The starting design is a nanobody modelled against a bacterial TfoX/Sxy family protein. It lies across a mostly helical patch, which it meets with all three CDR loops and one face of its framework.

Target sequence: MARDWLLEEMVREALGDTTGITEKAMFGGLCWLLDGHLLCAASQKGMMVRLGKGEDGWALAHPEIVTVTMGERTMPGWVRVPPGPSRDDDMLRRNLIDKAVTFVARLSSKPGLR

Starting design: QVQLVESGGGLVQAGGSLRLSCAASRYILGPNIVAWFRRAPGKEREFVAAIRVADGSTYYADSVKGRFTISRDHAKNTVSLQMNSLRPEDTAVYYCAIFSRDETGGTYRPRTYWGQGTRVTVSA

Co-folded model of the target and the binder:
Amino acid sequence: MARDWLLEEMVREALGDTTGITEKAMFGGLCWLLDGHLLCAASQKGMMVRLGKGEDGWALAHPEIVTVTMGERTMPGWVRVPPGPSRDDDMLRRNLIDKAVTFVARLSSKPGLR
Amino acid sequence: QVQLVESGGGLVQAGGSLRLSCAASRYILGPNIVAWFRRAPGKEREFVAAIRVADGSTYYADSVKGRFTISRDHAKNTVSLQMNSLRPEDTAVYYCAIFSRDETGGTYRPRTYWGQGTRVTVSA
């Protein structure tokens, strides 16, 4: 199990009282969903955060943040943050989570929009 | 209502040591994590160290590994941060935090309790 108990609690703290959040153990870590849509994940490999295609440039400007890849596929709009910055940079973590919630909430309010 | 009180801050020369303590005013039910954060002048708050109360597991930010040690005293219900080999860049206000899950009306909610902070100044 590659769970990161500290990072998981930090993500929960950043989500606060956001309604509609569910947690699932997936991919060797913990994933959060907002109204059934994947939002982010945490493990000992850091965070994966869903910012949205075309809305991730501000995060990718950070030298340590990269686009998520699954095997050879890139996953546009998903970013990976290494475990160090994920745990250590409190404001970066909060900003990433806030932006992810904003993006994913739009998916819930517009069911036909990806 | 949980109140956190930090102590042990002060002025120390580079290379010196300080021991910070954090006490909670009451027991917190369920799993919890006690952590130290710090905010240096002109910088954002950053993580320093954490301990999971249930099993004593610890985490340290890379900048403090090998110099700082977090520990707990079960009898006194306190958590301490021993800071050795202090450097001027360790100058900051240090905050104790408890990450917990609060149960209200049968629903668990994330709760984070923050202390007021204790100032550490490390002179060259």

Numbering runs sequentially along each chain and follows no antibody scheme. The binder's Ile33, Phe47, Ala50, Tyr59 and Phe99 gather around target Leu6, while its Arg45 and Arg101 form salt bridges with target Asp90 and Glu23, respectively. Every structure and outcome here comes from computer prediction, with nothing measured in a lab. Each mutant is built on the running best and compared with it, beginning with this design.

What happens with methionine in place of Phe99, a CDR3 residue resting against target Leu6 and Glu9?

Result: The mutant scores about level with the running best and is set aside. Met99 keeps the contact with Glu9 but loses Leu6, and binder Arg101 trades target Glu23 for Glu9. An aromatic ring seems dispensable here.

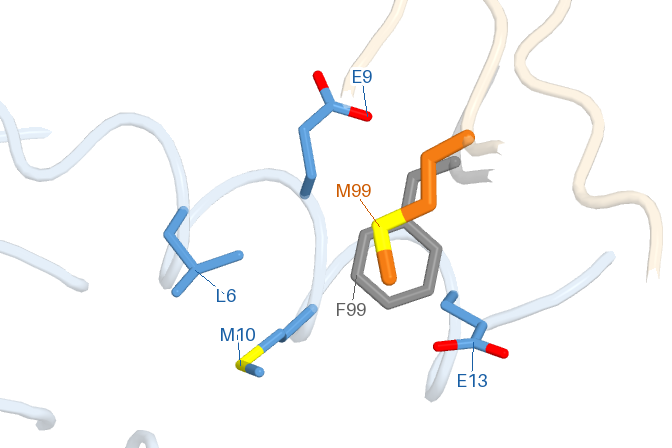
Methionine in place of Phe99, with the old side chain gray, the new one orange, and target Leu6, Glu9, Met10 and Glu13 blue. Each close-up shows one of several predicted models, with close polar atoms joined by dashes; the text goes by what most predictions agree on, which may be fewer bonds.

In CDR1, Asn32 makes no lasting contact with the target. What does aspartate in its place do?

Result: There is little change, and the swap is not kept. Asp32 also finds no steady partner, which may explain the tolerance. Contacts shift elsewhere, including a new salt bridge from binder Arg111 to target Asp17, without net benefit.

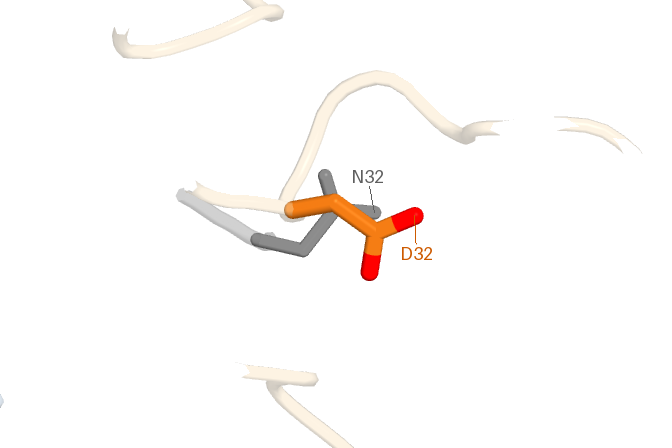
Aspartate in place of Asn32, with no target residue near enough to draw.

Arg101 in CDR3 pairs with target Glu23 but also lies against target Arg12, a like charge. How does tryptophan in place of Arg101 fare?

Result: It scores far below the running best. The binder cannot be placed reliably, so there are no new contacts to read. Losing a positive charge near the target's glutamates may cost more than relieving the repulsion gains.

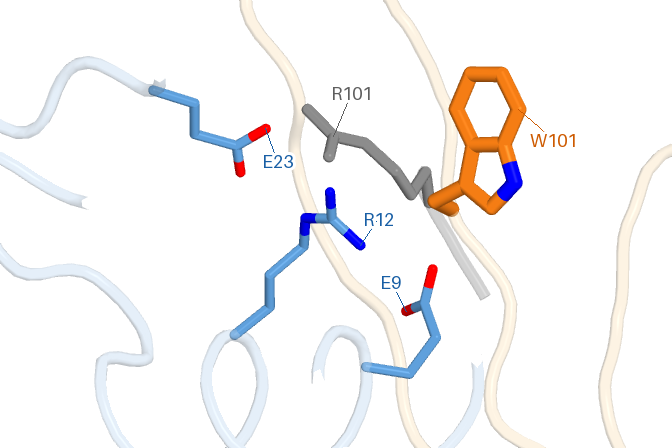
Tryptophan in place of Arg101, with target Glu9, Arg12 and Glu23.

And phenylalanine in place of Arg101, facing the same Arg12 and Glu23 on the target?

Result: This mutant scores below the running best, again with an uncertain pose. Both rings do worse than arginine, suggesting that the site prefers a flexible, positive side chain.

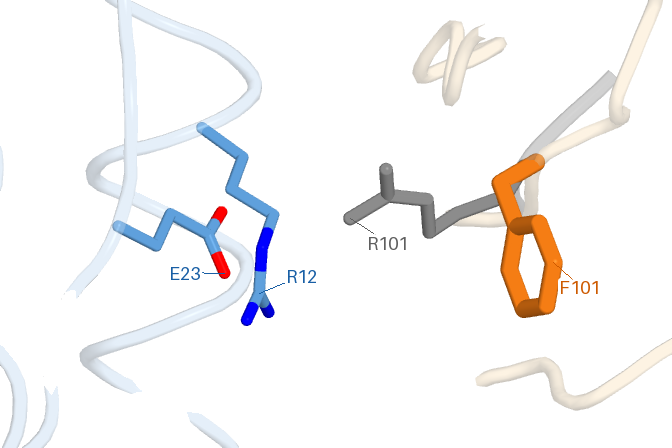
Phenylalanine in place of Arg101, with target Arg12 and Glu23.

What about threonine in place of Phe99, the CDR3 ring touching target Leu6 and Glu9?

Result: Threonine scores far below the running best, and no dependable binding arrangement emerges. Since methionine is tolerated, the position probably needs a sizeable nonpolar side chain, which short, polar threonine cannot supply.

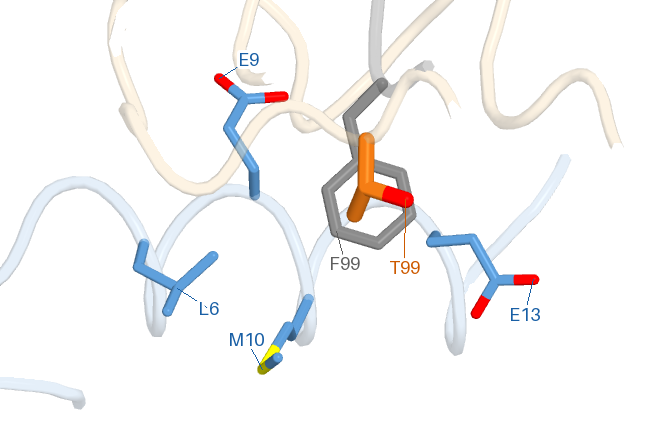
Threonine in place of Phe99, laid onto the earlier design's pose, with target Leu6, Glu9, Met10 and Glu13.

Ala50 in CDR2 touches target Leu6. What follows from isoleucine in place of Ala50?

Result: The design scores far below the running best, and its placement becomes unclear. A plausible reading is that the space beside Leu6 fits a methyl group and little more.

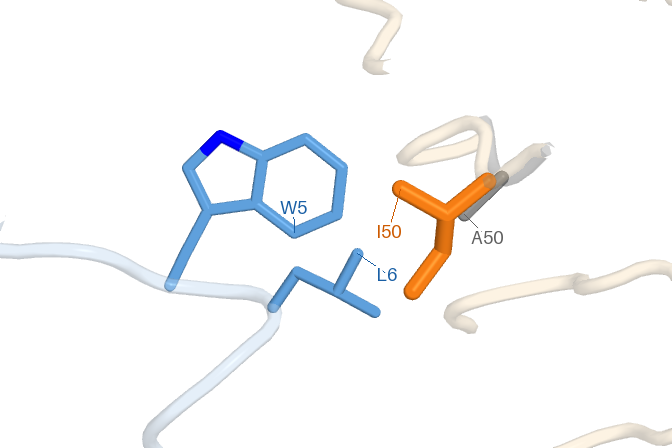
Isoleucine in place of Ala50, laid onto the earlier design's pose, with target Trp5 and Leu6.

How does tryptophan in place of Ala50 behave at that contact with target Leu6?

Result: It too scores far below, with no trustworthy pose. Two larger side chains of different shapes both lose, which points to crowding. Alanine stays.

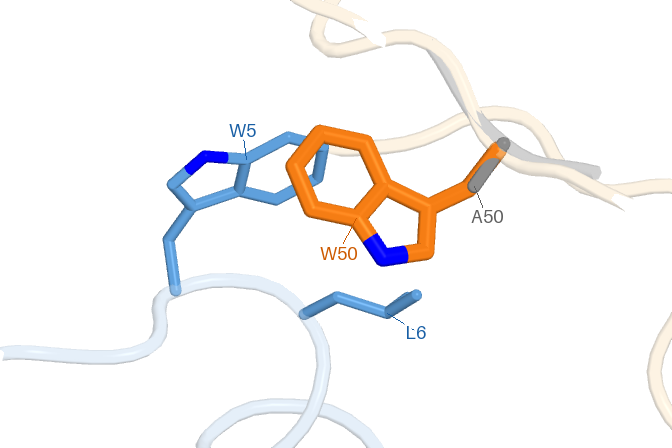
Tryptophan in place of Ala50, with target Trp5 and Leu6.

Next door in CDR2, Ile51 has no consistent target contact. Does tyrosine in place of Ile51 matter?

Result: The two score about the same, so isoleucine remains. Tyr51 gains no steady contact, probably because this position points away from the interface. Binder Arg101 again switches from target Glu23 to Glu9.

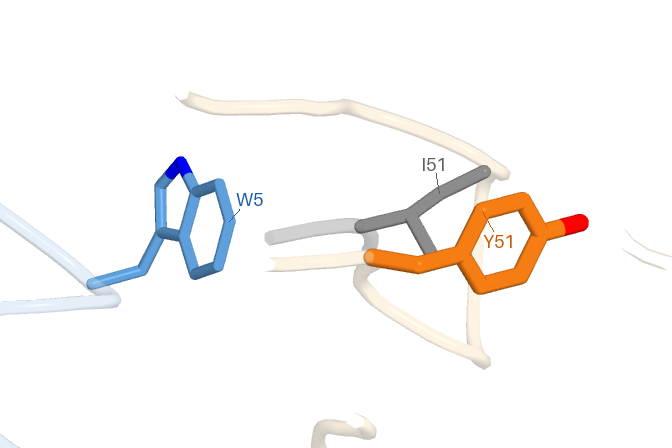
Tyrosine in place of Ile51, with target Trp5.

Ser57, also in CDR2, has no regular partner on the target. What comes of glycine in its place?

Result: The mutant scores on a par with the running best and is not carried forward. Gly57 only grazes target Trp5, while binder Phe99 picks up target Glu13 and the bridge to Glu23 disappears. The serine hydroxyl appears to contribute little.

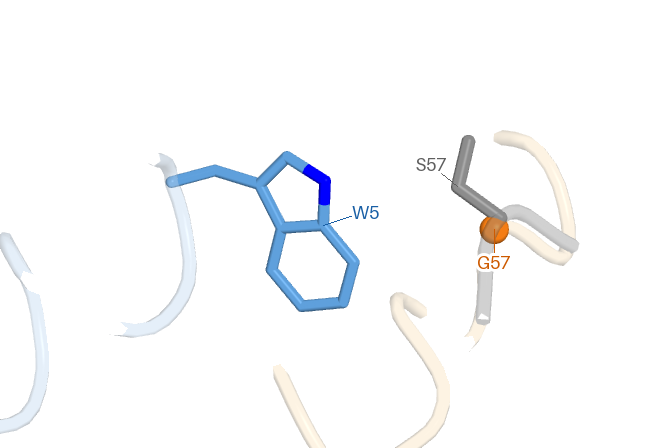
Glycine in place of Ser57, with target Trp5.

Ile33 in CDR1 nestles against target Trp5, Leu6 and Glu9. What would you expect from arginine in place of Ile33?

Result: Arginine scores far below the running best and leaves the pose unresolved. Although Glu9 offers an opposite charge, a long, charged side chain probably fits poorly beside nonpolar Trp5 and Leu6.

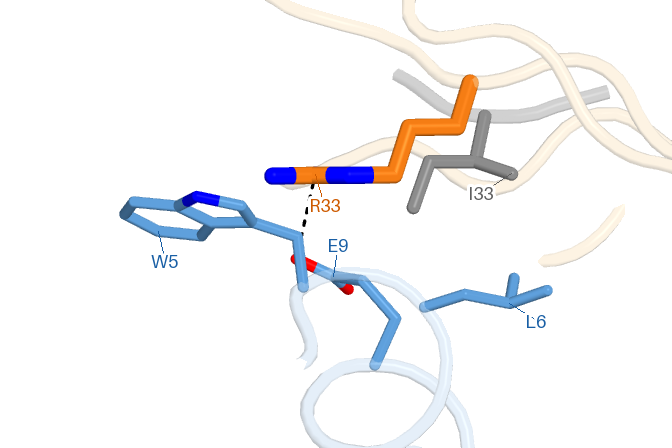
Arginine in place of Ile33, with target Trp5, Leu6 and Glu9.

And from valine in place of Ile33, against those same target residues?

Result: This mutant scores above the running best and takes over that role. Val33 touches target Trp5 and Glu9 but no longer Leu6. Binder Phe99 gains target Glu13, and binder Arg101 releases target Glu23. Valine keeps the branched, nonpolar character with one carbon fewer, which may let the surfaces settle together more easily.

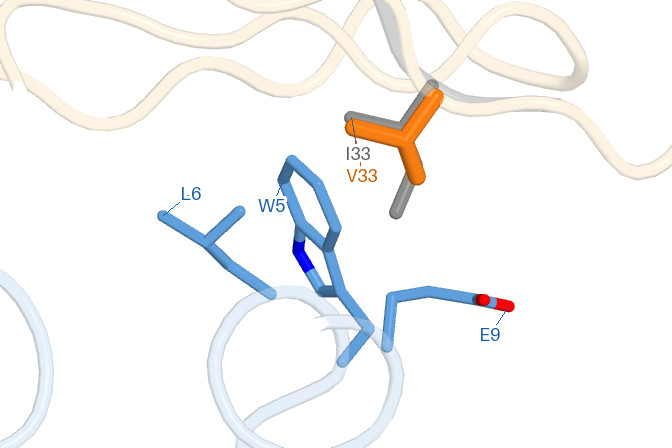
Valine in place of Ile33, with target Trp5, Leu6 and Glu9.

With Val33 carried forward, what does leucine in place of Arg52 do? This CDR2 arginine leans on target Trp5.

Result: Leucine scores above the running best and is kept. It reaches both Trp5 and Leu6, a nonpolar pair that likely suits it better than arginine. Elsewhere, binder Asn32 meets target Glu9, binder Val33 shifts from Trp5 to Leu6, and binder Thr112 hydrogen-bonds to target Glu13. The binder's Ser57 and Phe99 lose touch with Trp5 and Glu9, respectively.

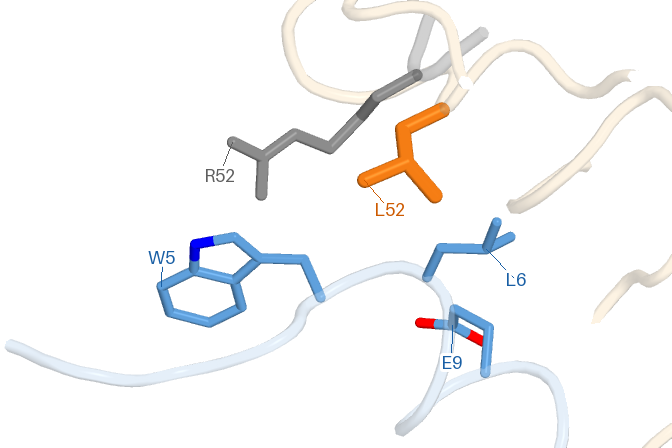
Leucine in place of Arg52, with target Trp5, Leu6 and Glu9.

Binder Leu52 now spans target Trp5 and Leu6. How does isoleucine in place of Leu52 compare?

Result: It scores below the running best. Ile52 holds Leu6 but misses Trp5, perhaps because it branches nearer the backbone. Binder Phe99 regains target Glu9 and binder Arg109 pairs with target Asp17, apparently without making up the loss.

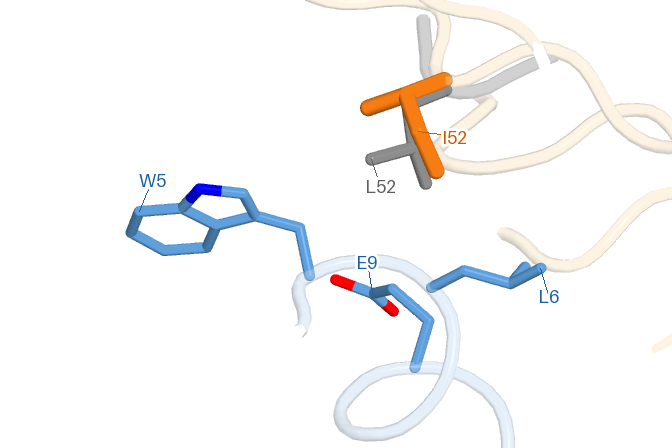
Isoleucine in place of Leu52, with target Trp5, Leu6 and Glu9.

Tyr108 in CDR3 lies against target Arg12 and hydrogen-bonds to its backbone. What is the effect of methionine in place of Tyr108?

Result: The mutant scores roughly even with the running best, and tyrosine stays. Met108 has no stable target contact, so the tyrosine's interactions seem to add little, however useful they look.

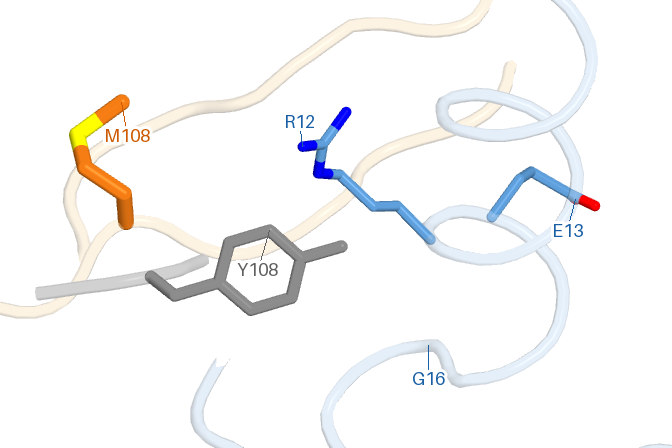
Methionine in place of Tyr108, with target Arg12, Glu13 and Gly16.

Pro110 in CDR3 meets Gly16 and Asp17 in a target loop. What about histidine in place of Pro110?

Result: Scoring above the running best, this mutant replaces it. His110 still touches Gly16 and makes a backbone hydrogen bond to Asp17. Proline lacks a backbone NH to donate, so the gain may owe more to freeing that group than to the histidine ring.

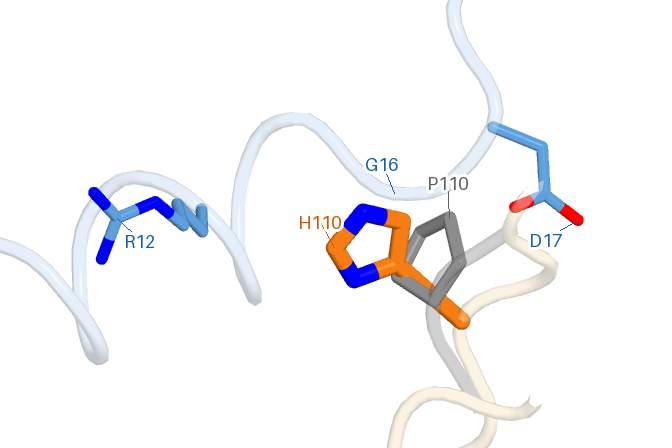
Histidine in place of Pro110, with target Arg12, Gly16 and Asp17.

On that design, what happens with glycine in place of Leu52, the CDR2 partner of target Trp5 and Leu6?

Result: Glycine scores far below the running best, so leucine stays. Gly52 merely brushes Trp5. Binder Val33 and Ser57 take up contact with Trp5, and binder Asn32 hydrogen-bonds to target Glu9. However, the binder loses Phe47's backbone hydrogen bond to target Asp88, Arg101's salt bridge to target Glu9 and His110's contact with target Gly16. Removing the side chain probably leaves a gap that unsettles the wider interface.

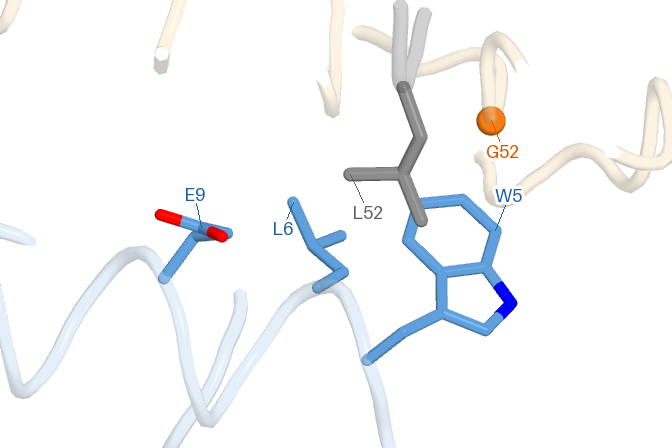
Glycine in place of Leu52, with target Trp5, Leu6 and Glu9.

The best design of the series carries Val33, Leu52 and His110. It scores far above the start, and its interface is predicted with moderate confidence.

Final design: QVQLVESGGGLVQAGGSLRLSCAASRYILGPNVVAWFRRAPGKEREFVAAILVADGSTYYADSVKGRFTISRDHAKNTVSLQMNSLRPEDTAVYYCAIFSRDETGGTYRHRTYWGQGTRVTVSA

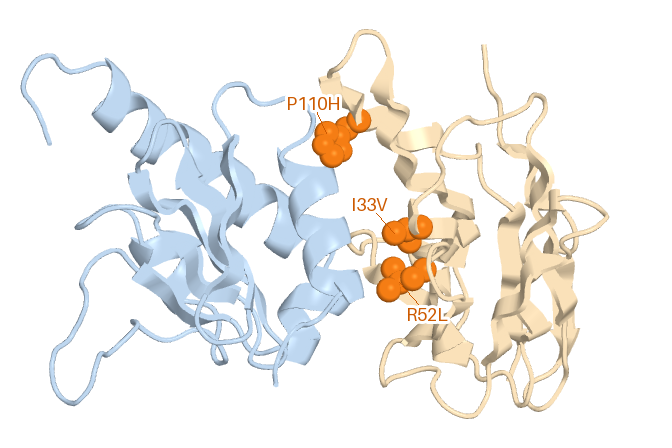
The whole final complex, with the target pale blue, the binder pale orange and the side chains that differ from the start as orange spheres.

So what does this target want from a binder? The predictions favor closely fitted nonpolar side chains around its helical Trp5, Leu6, Glu9 and Met10. On the binder, that means valine at 33, a small alanine at 50, leucine at 52 and a sizeable hydrophobic residue at 99. They also favor arginine at binder position 101, which ends up paired with target Glu9, and a residue at 110 whose backbone can hydrogen-bond to target Asp17.

Other modelled contacts go untested by any swap. Binder Phe47 covers target Leu6, Met10, Arg87 and Asp88, while the binder's Tyr59, Arg45 and Thr112 engage target Leu6, Asp90 and Glu13, respectively. For predicted binding, the things to avoid in the binder are bulk at 50, arginine at 33, glycine or isoleucine at 52, a short polar side chain at 99 and aromatic rings at 101.